# Tuning a minibinder against a bacterial kinase

The binder covers a patch of a bacterial kinase formed by helices and neighbouring loops, where aromatic and aliphatic side chains lie among charged ones. The binder has 63 residues and three helices.

Target sequence, possibly one domain of the kinase: MRAPILFIFSGLPATGKTTLAKMLAQHCQATYLRIDTIEQGLRDLCHIQVEGEGYRLSYRIARDNLLLGNSVVADSCNPIWLTRKEWQQVALDADEERIFWATSAPKDSTSPEIETEIDMQVAFGARMADGEEDEARISFVDIEICCSDKGEHRRRVEQRVGERIHWIDNLSLPDWEQIQNREYHPWSGEVIHIDTSHRSEEEAFQSLLAALAQHGLELAKDVK

Starting binder: MSLRLRFSREEKEELREQFRPSLDSPDPDEAAFARLVESVDLDDDDGDDELVDAGRKLGYRHR

The two are predicted to dock like this:
Amino acid sequence: MRAPILFIFSGLPATGKTTLAKMLAQHCQATYLRIDTIEQGLRDLCHIQVEGEGYRLSYRIARDNLLLGNSVVADSCNPIWLTRKEWQQVALDADEERIFWATSAPKDSTSPEIETEIDMQVAFGARMADGEEDEARISFVDIEICCSDKGEHRRRVEQRVGERIHWIDNLSLPDWEQIQNREYHPWSGEVIHIDTSHRSEEEAFQSLLAALAQHGLELAKDVK
Amino acid sequence: MSLRLRFSREEKEELREQFRPSLDSPDPDEAAFARLVESVDLDDDDGDDELVDAGRKLGYRHR
Repeated sequence: MRAPILFIFSGLPATGKTTLAKMLAQHCQATYLRIDTIEQGLRDLCHIQVEGEGYRLSYRIARDNLLLGNSVVADSCNPIWLTRKEWQQVALDADEERIFWATSAPKDSTSPEIETEIDMQVAFGARMADGEEDEARISFVDIEICCSDKGEHRRRVEQRVGERIHWIDNLSLPDWEQIQNREYHPWSGEVIHIDTSHRSEEEAFQSLLAALAQHGLELAKDVK
Repeated sequence: MSLRLRFSREEKEELREQFRPSLDSPDPDEAAFARLVESVDLDDDDGDDELVDAGRKLGYRHR
């Protein structure tokens, strides 16, 4: 069993992001969170104009899953510094809580809780100072999916809109102009870049797995 | 629970670079955020809560 990973996807619509996110979630047996699904549910069931609630709700669900030992795939556009930092913080907070519970004494023990918690915290700190690996550490990785060939990306966008043409009331799908004008900040930090241009889904996914392995992320899936 | 964000010196410098053109923005919320980003201490986290609050207001406004 491997420590849980929060896989944080980013990318514009129609880049192949959702396809790769689902493939990774299936490969790792991870919990899959599609923020678009959650946001649409909020619109349909709660009748609100969504202003970040889908992300904020997803952060809570991801945290619960990580603390249960489940890896999580977060499938969202993730376009701005705020959501990128918030997603990363989910994993950091979950790991901090994991350490807190791993070093806490049982509540119903007759032993002094303070002495037991201090001893466990000291022992954990000593192992980390000795350079022992924390094999239960909850971590994250950022993955940006793009389609660098703009002609191919445009065709993918326009095909999705055309397939929905008899859904006149469902105008939520963005057209090419909306995607080109969408706020999406360039990445300035460490991120795995996967370009889906001129690749099959399987070729792009193998690229993703190779990049994850090269960054030292050992996926928990062995064939058993 | 509310995620509590803190920023390294490097992250604050990156935000300053990103939002420096917004100092002259005709959008008063963008200009105000750019001024806040310039004003927070690079090595002190006392202003980080205000930075996060303003960033959330601006960022979620565009969603």

All structures here are computed rather than measured, as is every verdict on whether binding rises, falls or holds. Each mutant is built on, and compared with, the best design so far, called the parent sequence.

1. Does G55Y, in binder helix 3, improve complementarity with the target? Result: No, predicted binding is about the same. The glycine only grazes target W81 and L82, whereas tyrosine rests against L82. Binder E11 gains contact with target W81 and binder Q18 with target H185, but binder F19 loses its contact with W81. These shifts may cancel, and the glycine stays.

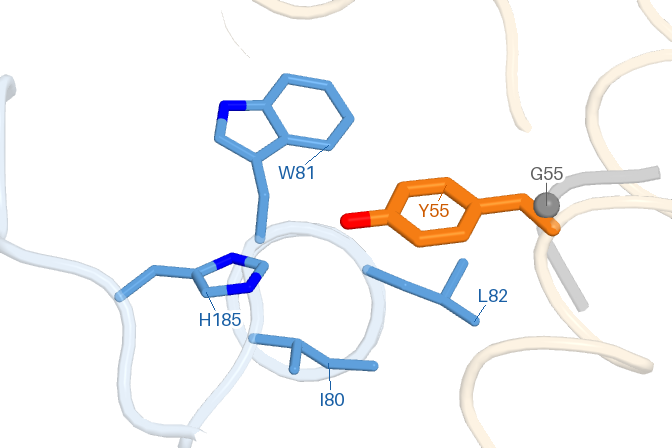
G55Y near target W81 and L82, with the old side chain gray, the new one orange and target residues blue. Each close-up shows one of several predicted models, with close polar atoms joined by dashes; the text goes by what most predictions agree on, which may be fewer bonds.

2. How do E11Y and Q18H, both in binder helix 1, affect the bound state? Result: It is predicted to be greatly destabilised. In the parent sequence, E11 forms a salt bridge with target K85, and Q18 hydrogen-bonds to target H185. The mutant cannot be placed reliably on the target. Losing the charge pair is a plausible cause, but the two mutations cannot be separated here.

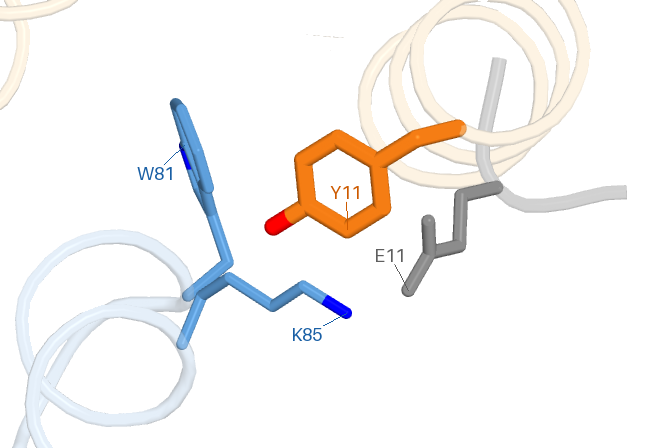
E11Y beside target W81 and K85.

3. Is E11D, in the same helix, a gain or a loss for binding? Result: A predicted loss. Aspartate keeps the negative charge but is one methylene shorter, so it may reach target K85 less easily. No dependable model of the complex is available to confirm this, and E11 stays.

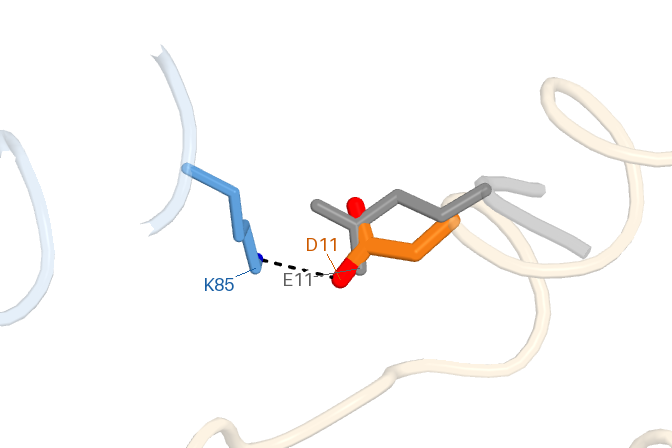
E11D beside target K85.

4. Does Q18L, in binder helix 1, improve binding? Result: Yes, by a large predicted margin. Glutamine's hydrogen bond to target H185 gives way to leucine packing against both W81 and H185 of the target. A nonpolar side chain covering these rings seems to be worth more than the polar bond. Q18L enters the parent sequence.

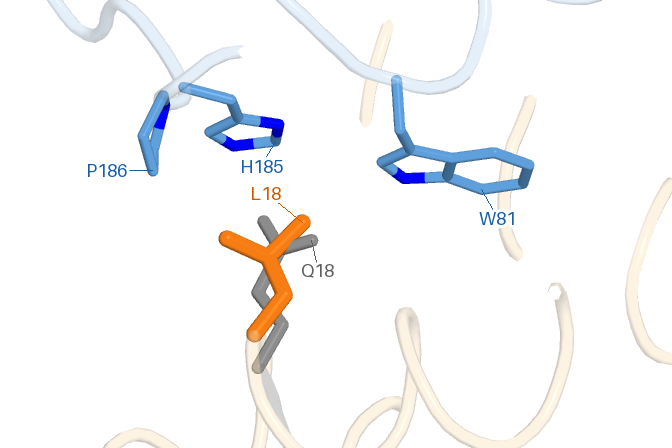
Q18L with target W81, H185 and P186.

5. Is binding better after Y60Q, in binder helix 3, together with R63V at the C-terminus? Result: Better, the prediction says. Binder Y60 touches target E51, G52, L82 and E86 and hydrogen-bonds to target Y59 and E86, while glutamine keeps only the E51 contact. Binder R63 lies near the likewise positive target R182, whereas valine settles against target Y55 and I80. Trading repulsion for nonpolar contact may outweigh the losses at position 60. Both mutations are carried forward.

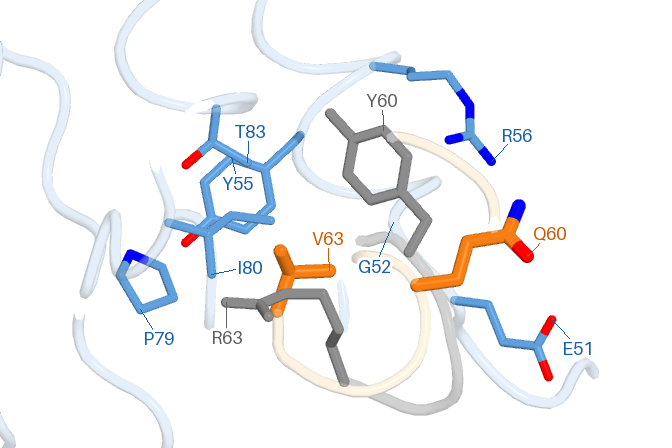
R63V and Y60Q with target E51, G52, Y55, P79 and I80.

6. What is the outcome of reversing only the terminal mutation, with V63R? Result: A reduction in predicted binding. Arginine gives up valine's packing on target Y55 and I80 and merely brushes target G52, while binder Q60 loses target E51. This isolates valine as the better residue here, and it stays.

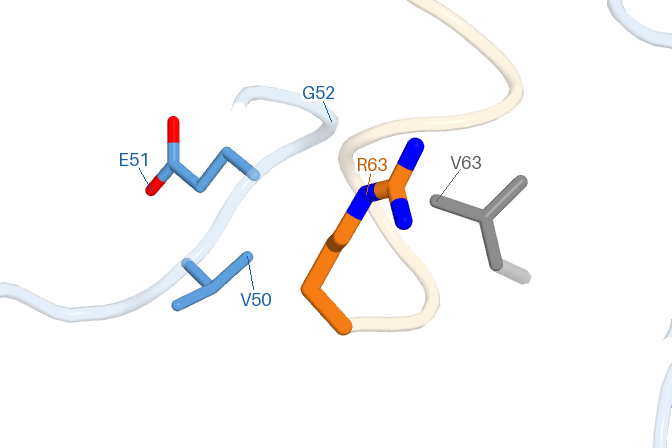
V63R near target V50, E51 and G52, with the old binder laid onto the new pose.

7. Do L5N, in the binder's N-terminal loop, and Q60T, in helix 3, improve the fit? Result: No, modelled binding worsens sharply. Binder L5 lies along target K85, E86 and Q89, and binder Q60 touches target E51, but the mutant has no trustworthy placement. Asparagine may be a poor cover for the hydrocarbon stems of the side chains that leucine meets, although either mutation could be responsible.

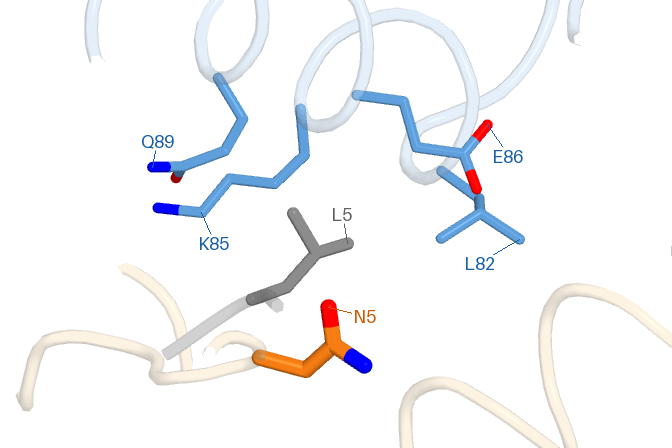
L5N near target K85, E86 and Q89, with the mutant laid onto the earlier design's pose.

8. What does G55Y do to the bound state of the current parent sequence? Result: It is strongly destabilised in the prediction. Glycine still only skims target W81 and L82, and with tyrosine no convincing complex emerges. The same mutation is neutral in the starting design, so the changes at binder positions 18, 60 and 63 may leave less freedom to accommodate a bulky ring.

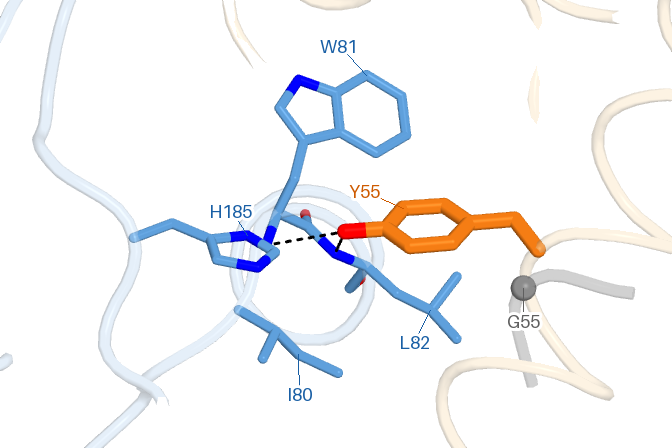
G55Y with target I80, W81, L82 and H185.

9. Is Q60Y, which returns tyrosine to binder helix 3, a gain or a loss? Result: A computed gain. Glutamine reaches only target E51, while tyrosine also lies against target G52, R56, L82 and E86 and hydrogen-bonds to E86. This suggests that mutant 5 improves through R63V and despite Y60Q. Tyrosine rejoins the parent sequence.

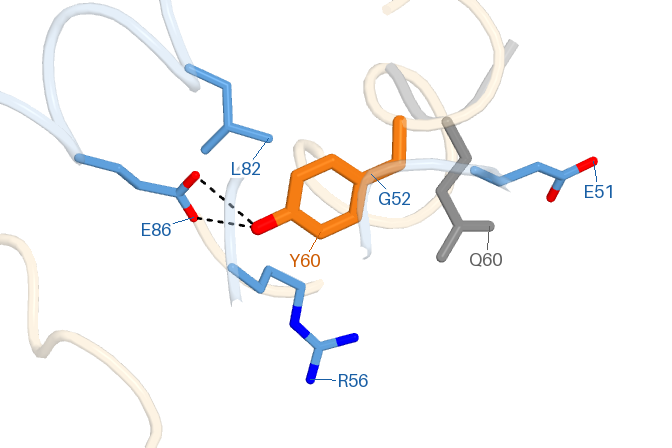
Q60Y among target E51, G52, R56, L82 and E86.

10. Does R56F, in binder helix 3, improve binding? Result: No, it is expected to make binding far worse. The arginine leans on target L82 and forms a salt bridge with target E86. Phenylalanine keeps the L82 contact and meets the target's own R56, and binder Y60 picks up target T83. The added packing apparently cannot replace the charge pair.

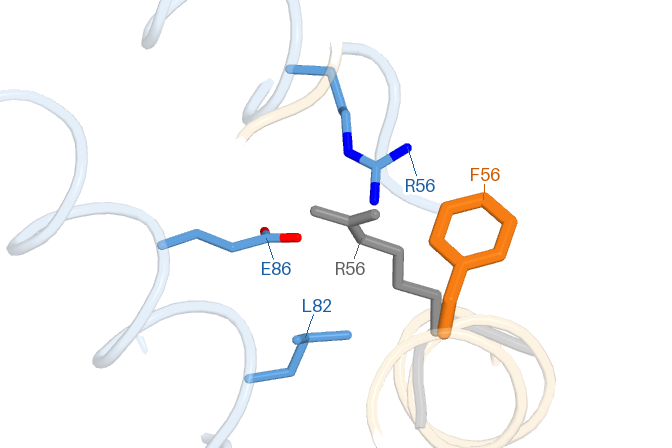
Binder R56F with target R56, L82 and E86.

11. Is binding better after F7E, in the binder's N-terminal loop? Result: No, it is predicted to be much worse. Phenylalanine nestles against target W81 and K85, whereas the mutant's position on the target is uncertain. Glutamate could in principle pair with the lysine, but it removes an aromatic surface and is probably costly to bury beside tryptophan.

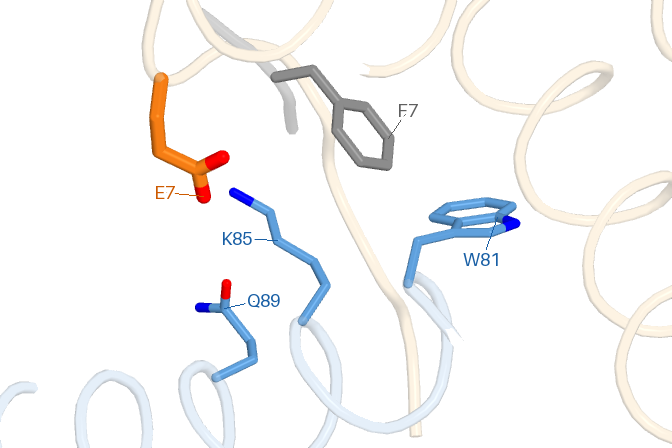
F7E near target W81, K85 and Q89, with the mutant superimposed on the earlier design's pose.

12. What is the binding outcome of Y60F, in binder helix 3? Result: A large predicted reduction. Only a hydroxyl is removed, but the hydrogen bond to target E86 goes with it. The ring keeps target E51 and G52 and gains T83, while leaving target R56, L82 and E86. The hydroxyl seems to anchor the ring, and since glutamine also falls short, both parts of tyrosine appear to matter.

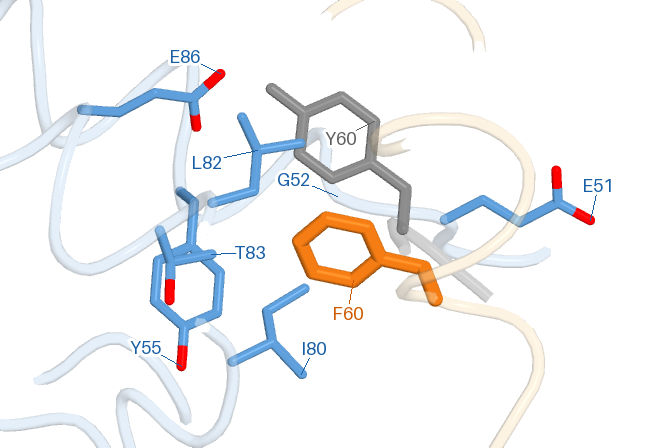
Y60F with target E51, G52, L82, T83 and E86.

13. Does L5A, in the binder's N-terminal loop, improve complementarity? Result: No, computed binding falls steeply. Leucine spans target K85, E86 and Q89, and alanine is probably too short to do so, though no reliable complex is obtained. Unlike mutant 7, this single mutation shows that position 5 matters by itself.

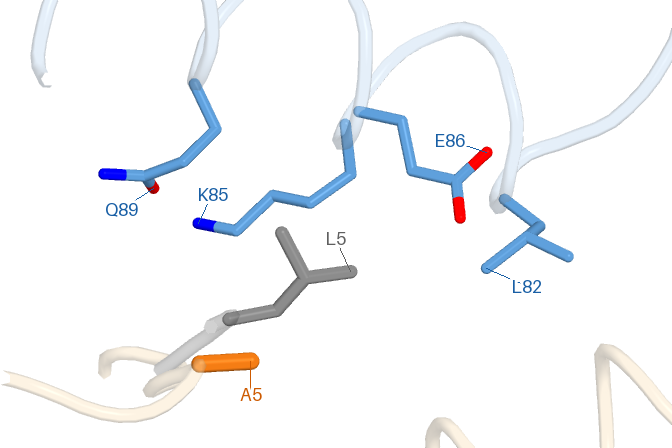
L5A near target K85, E86 and Q89, with the mutant overlaid on the earlier design's pose.

14. How does the reversion L18Q, in binder helix 1, affect the bound state? Result: The modelled complex is greatly destabilised. Leucine contacts target W81, H185 and P186, while glutamine touches only H185, to which it hydrogen-bonds again. As in mutant 4, broad nonpolar contact appears to suit this site better.

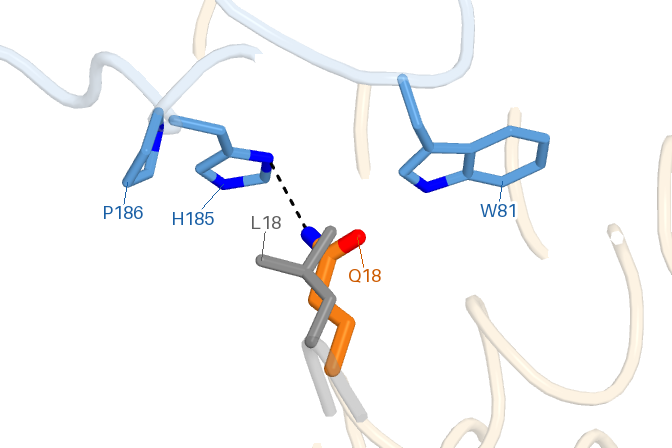
L18Q with target W81, H185 and P186.

15. Is L15G, in binder helix 1, a gain or a loss? Result: A heavy predicted loss. Leucine presses on target W81, but glycine makes no lasting target contact, and binder L18 loses W81 too. The two leucines, about a turn apart, may support each other, and glycine's flexibility may also loosen the helix.

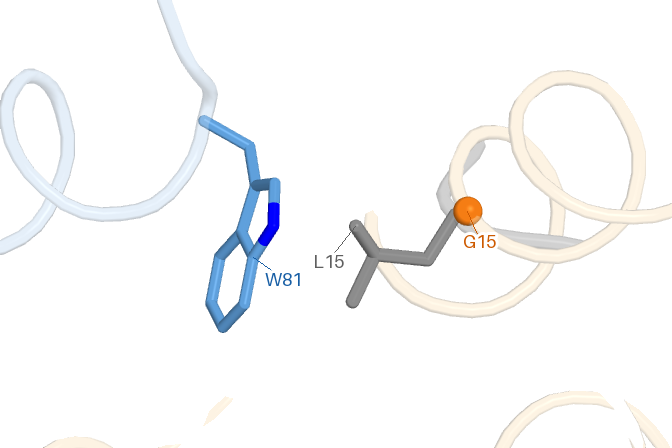
L15G beside target W81.

16. Does H62R, at the end of binder helix 3, improve binding? Result: No, predicted binding is far weaker. Histidine sits against target E183. Arginine might seem a natural partner for that glutamate, yet the mutant cannot be positioned with confidence, and the contacts do not explain why.

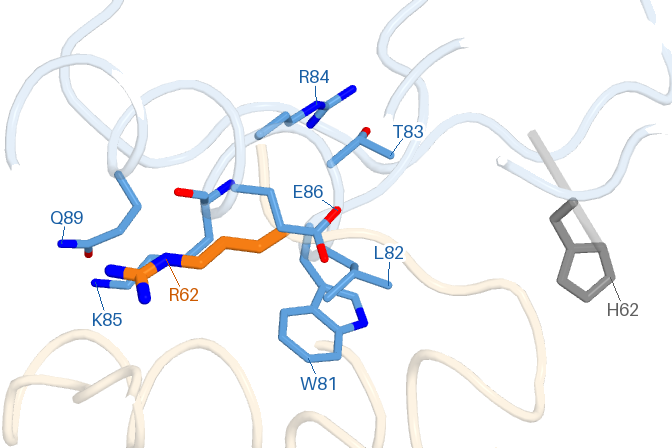
H62R with target W81, K85 and E86 among the residues drawn, and the mutant laid onto the earlier design's pose.

17. Is binding better after F33L, in binder helix 2, together with H62I, in helix 3? Result: No, it is computed to be much worse. Binder F33 meets target W81 and binder H62 meets target E183. With both rings replaced by branched aliphatic side chains, no credible bound arrangement is found. Flat rings may fit better, but neither mutation can be blamed individually.

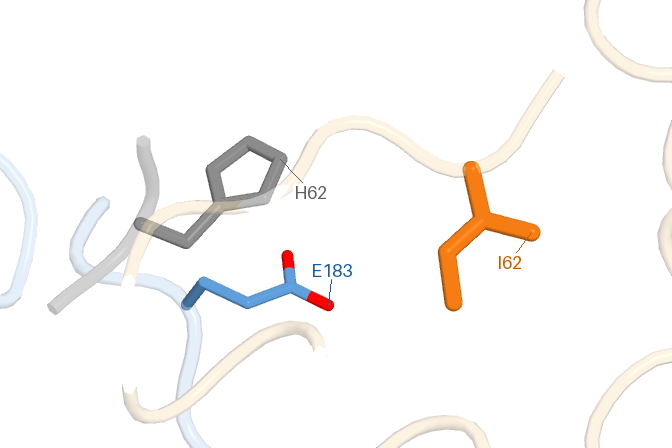
H62I near target E183, with the mutant superimposed on the earlier design's pose.

The best design is mutant 9, which differs from the start by Q18L and R63V. It is predicted to bind far better than the starting binder, and its interface is modelled with confidence.

Final binder: MSLRLRFSREEKEELRELFRPSLDSPDPDEAAFARLVESVDLDDDDGDDELVDAGRKLGYRHV

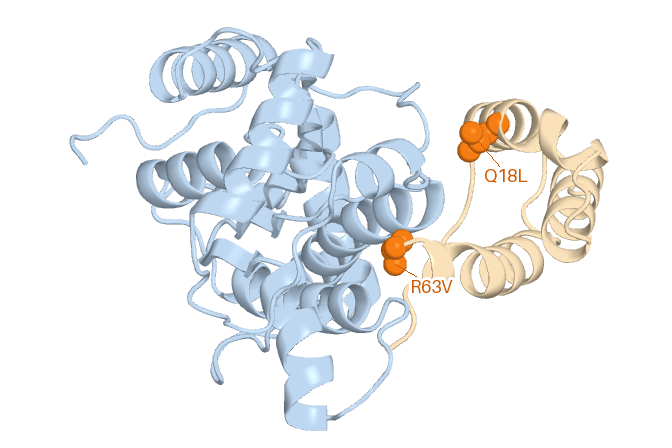
The final complex, with the target pale blue, the binder pale orange and the side chains changed by Q18L and R63V as orange spheres.

The predictions favor a binder that surrounds target W81 with nonpolar side chains, here F7, L15, L18, F19 and F33. Nearby, they favor leucine at binder position 5, lying along target K85, E86 and Q89, and glutamate at position 11 to pair with K85. Target E86 is best served by a salt bridge from binder R56 and a hydrogen bond from binder Y60. At the binder's C-terminus, the preferred residues are H62 against target E183 and the small, nonpolar V63, which lies on target Y55, P79 and I80 and makes a backbone hydrogen bond to target R182.

The same predictions argue against shortening binder residues 5, 11 or 15, placing glutamate at 7 or glutamine at 18, removing either polar partner of target E86, or putting arginine at binder position 62 or 63. Tyrosine at binder position 55 is neutral at best, so glycine is the safer choice there.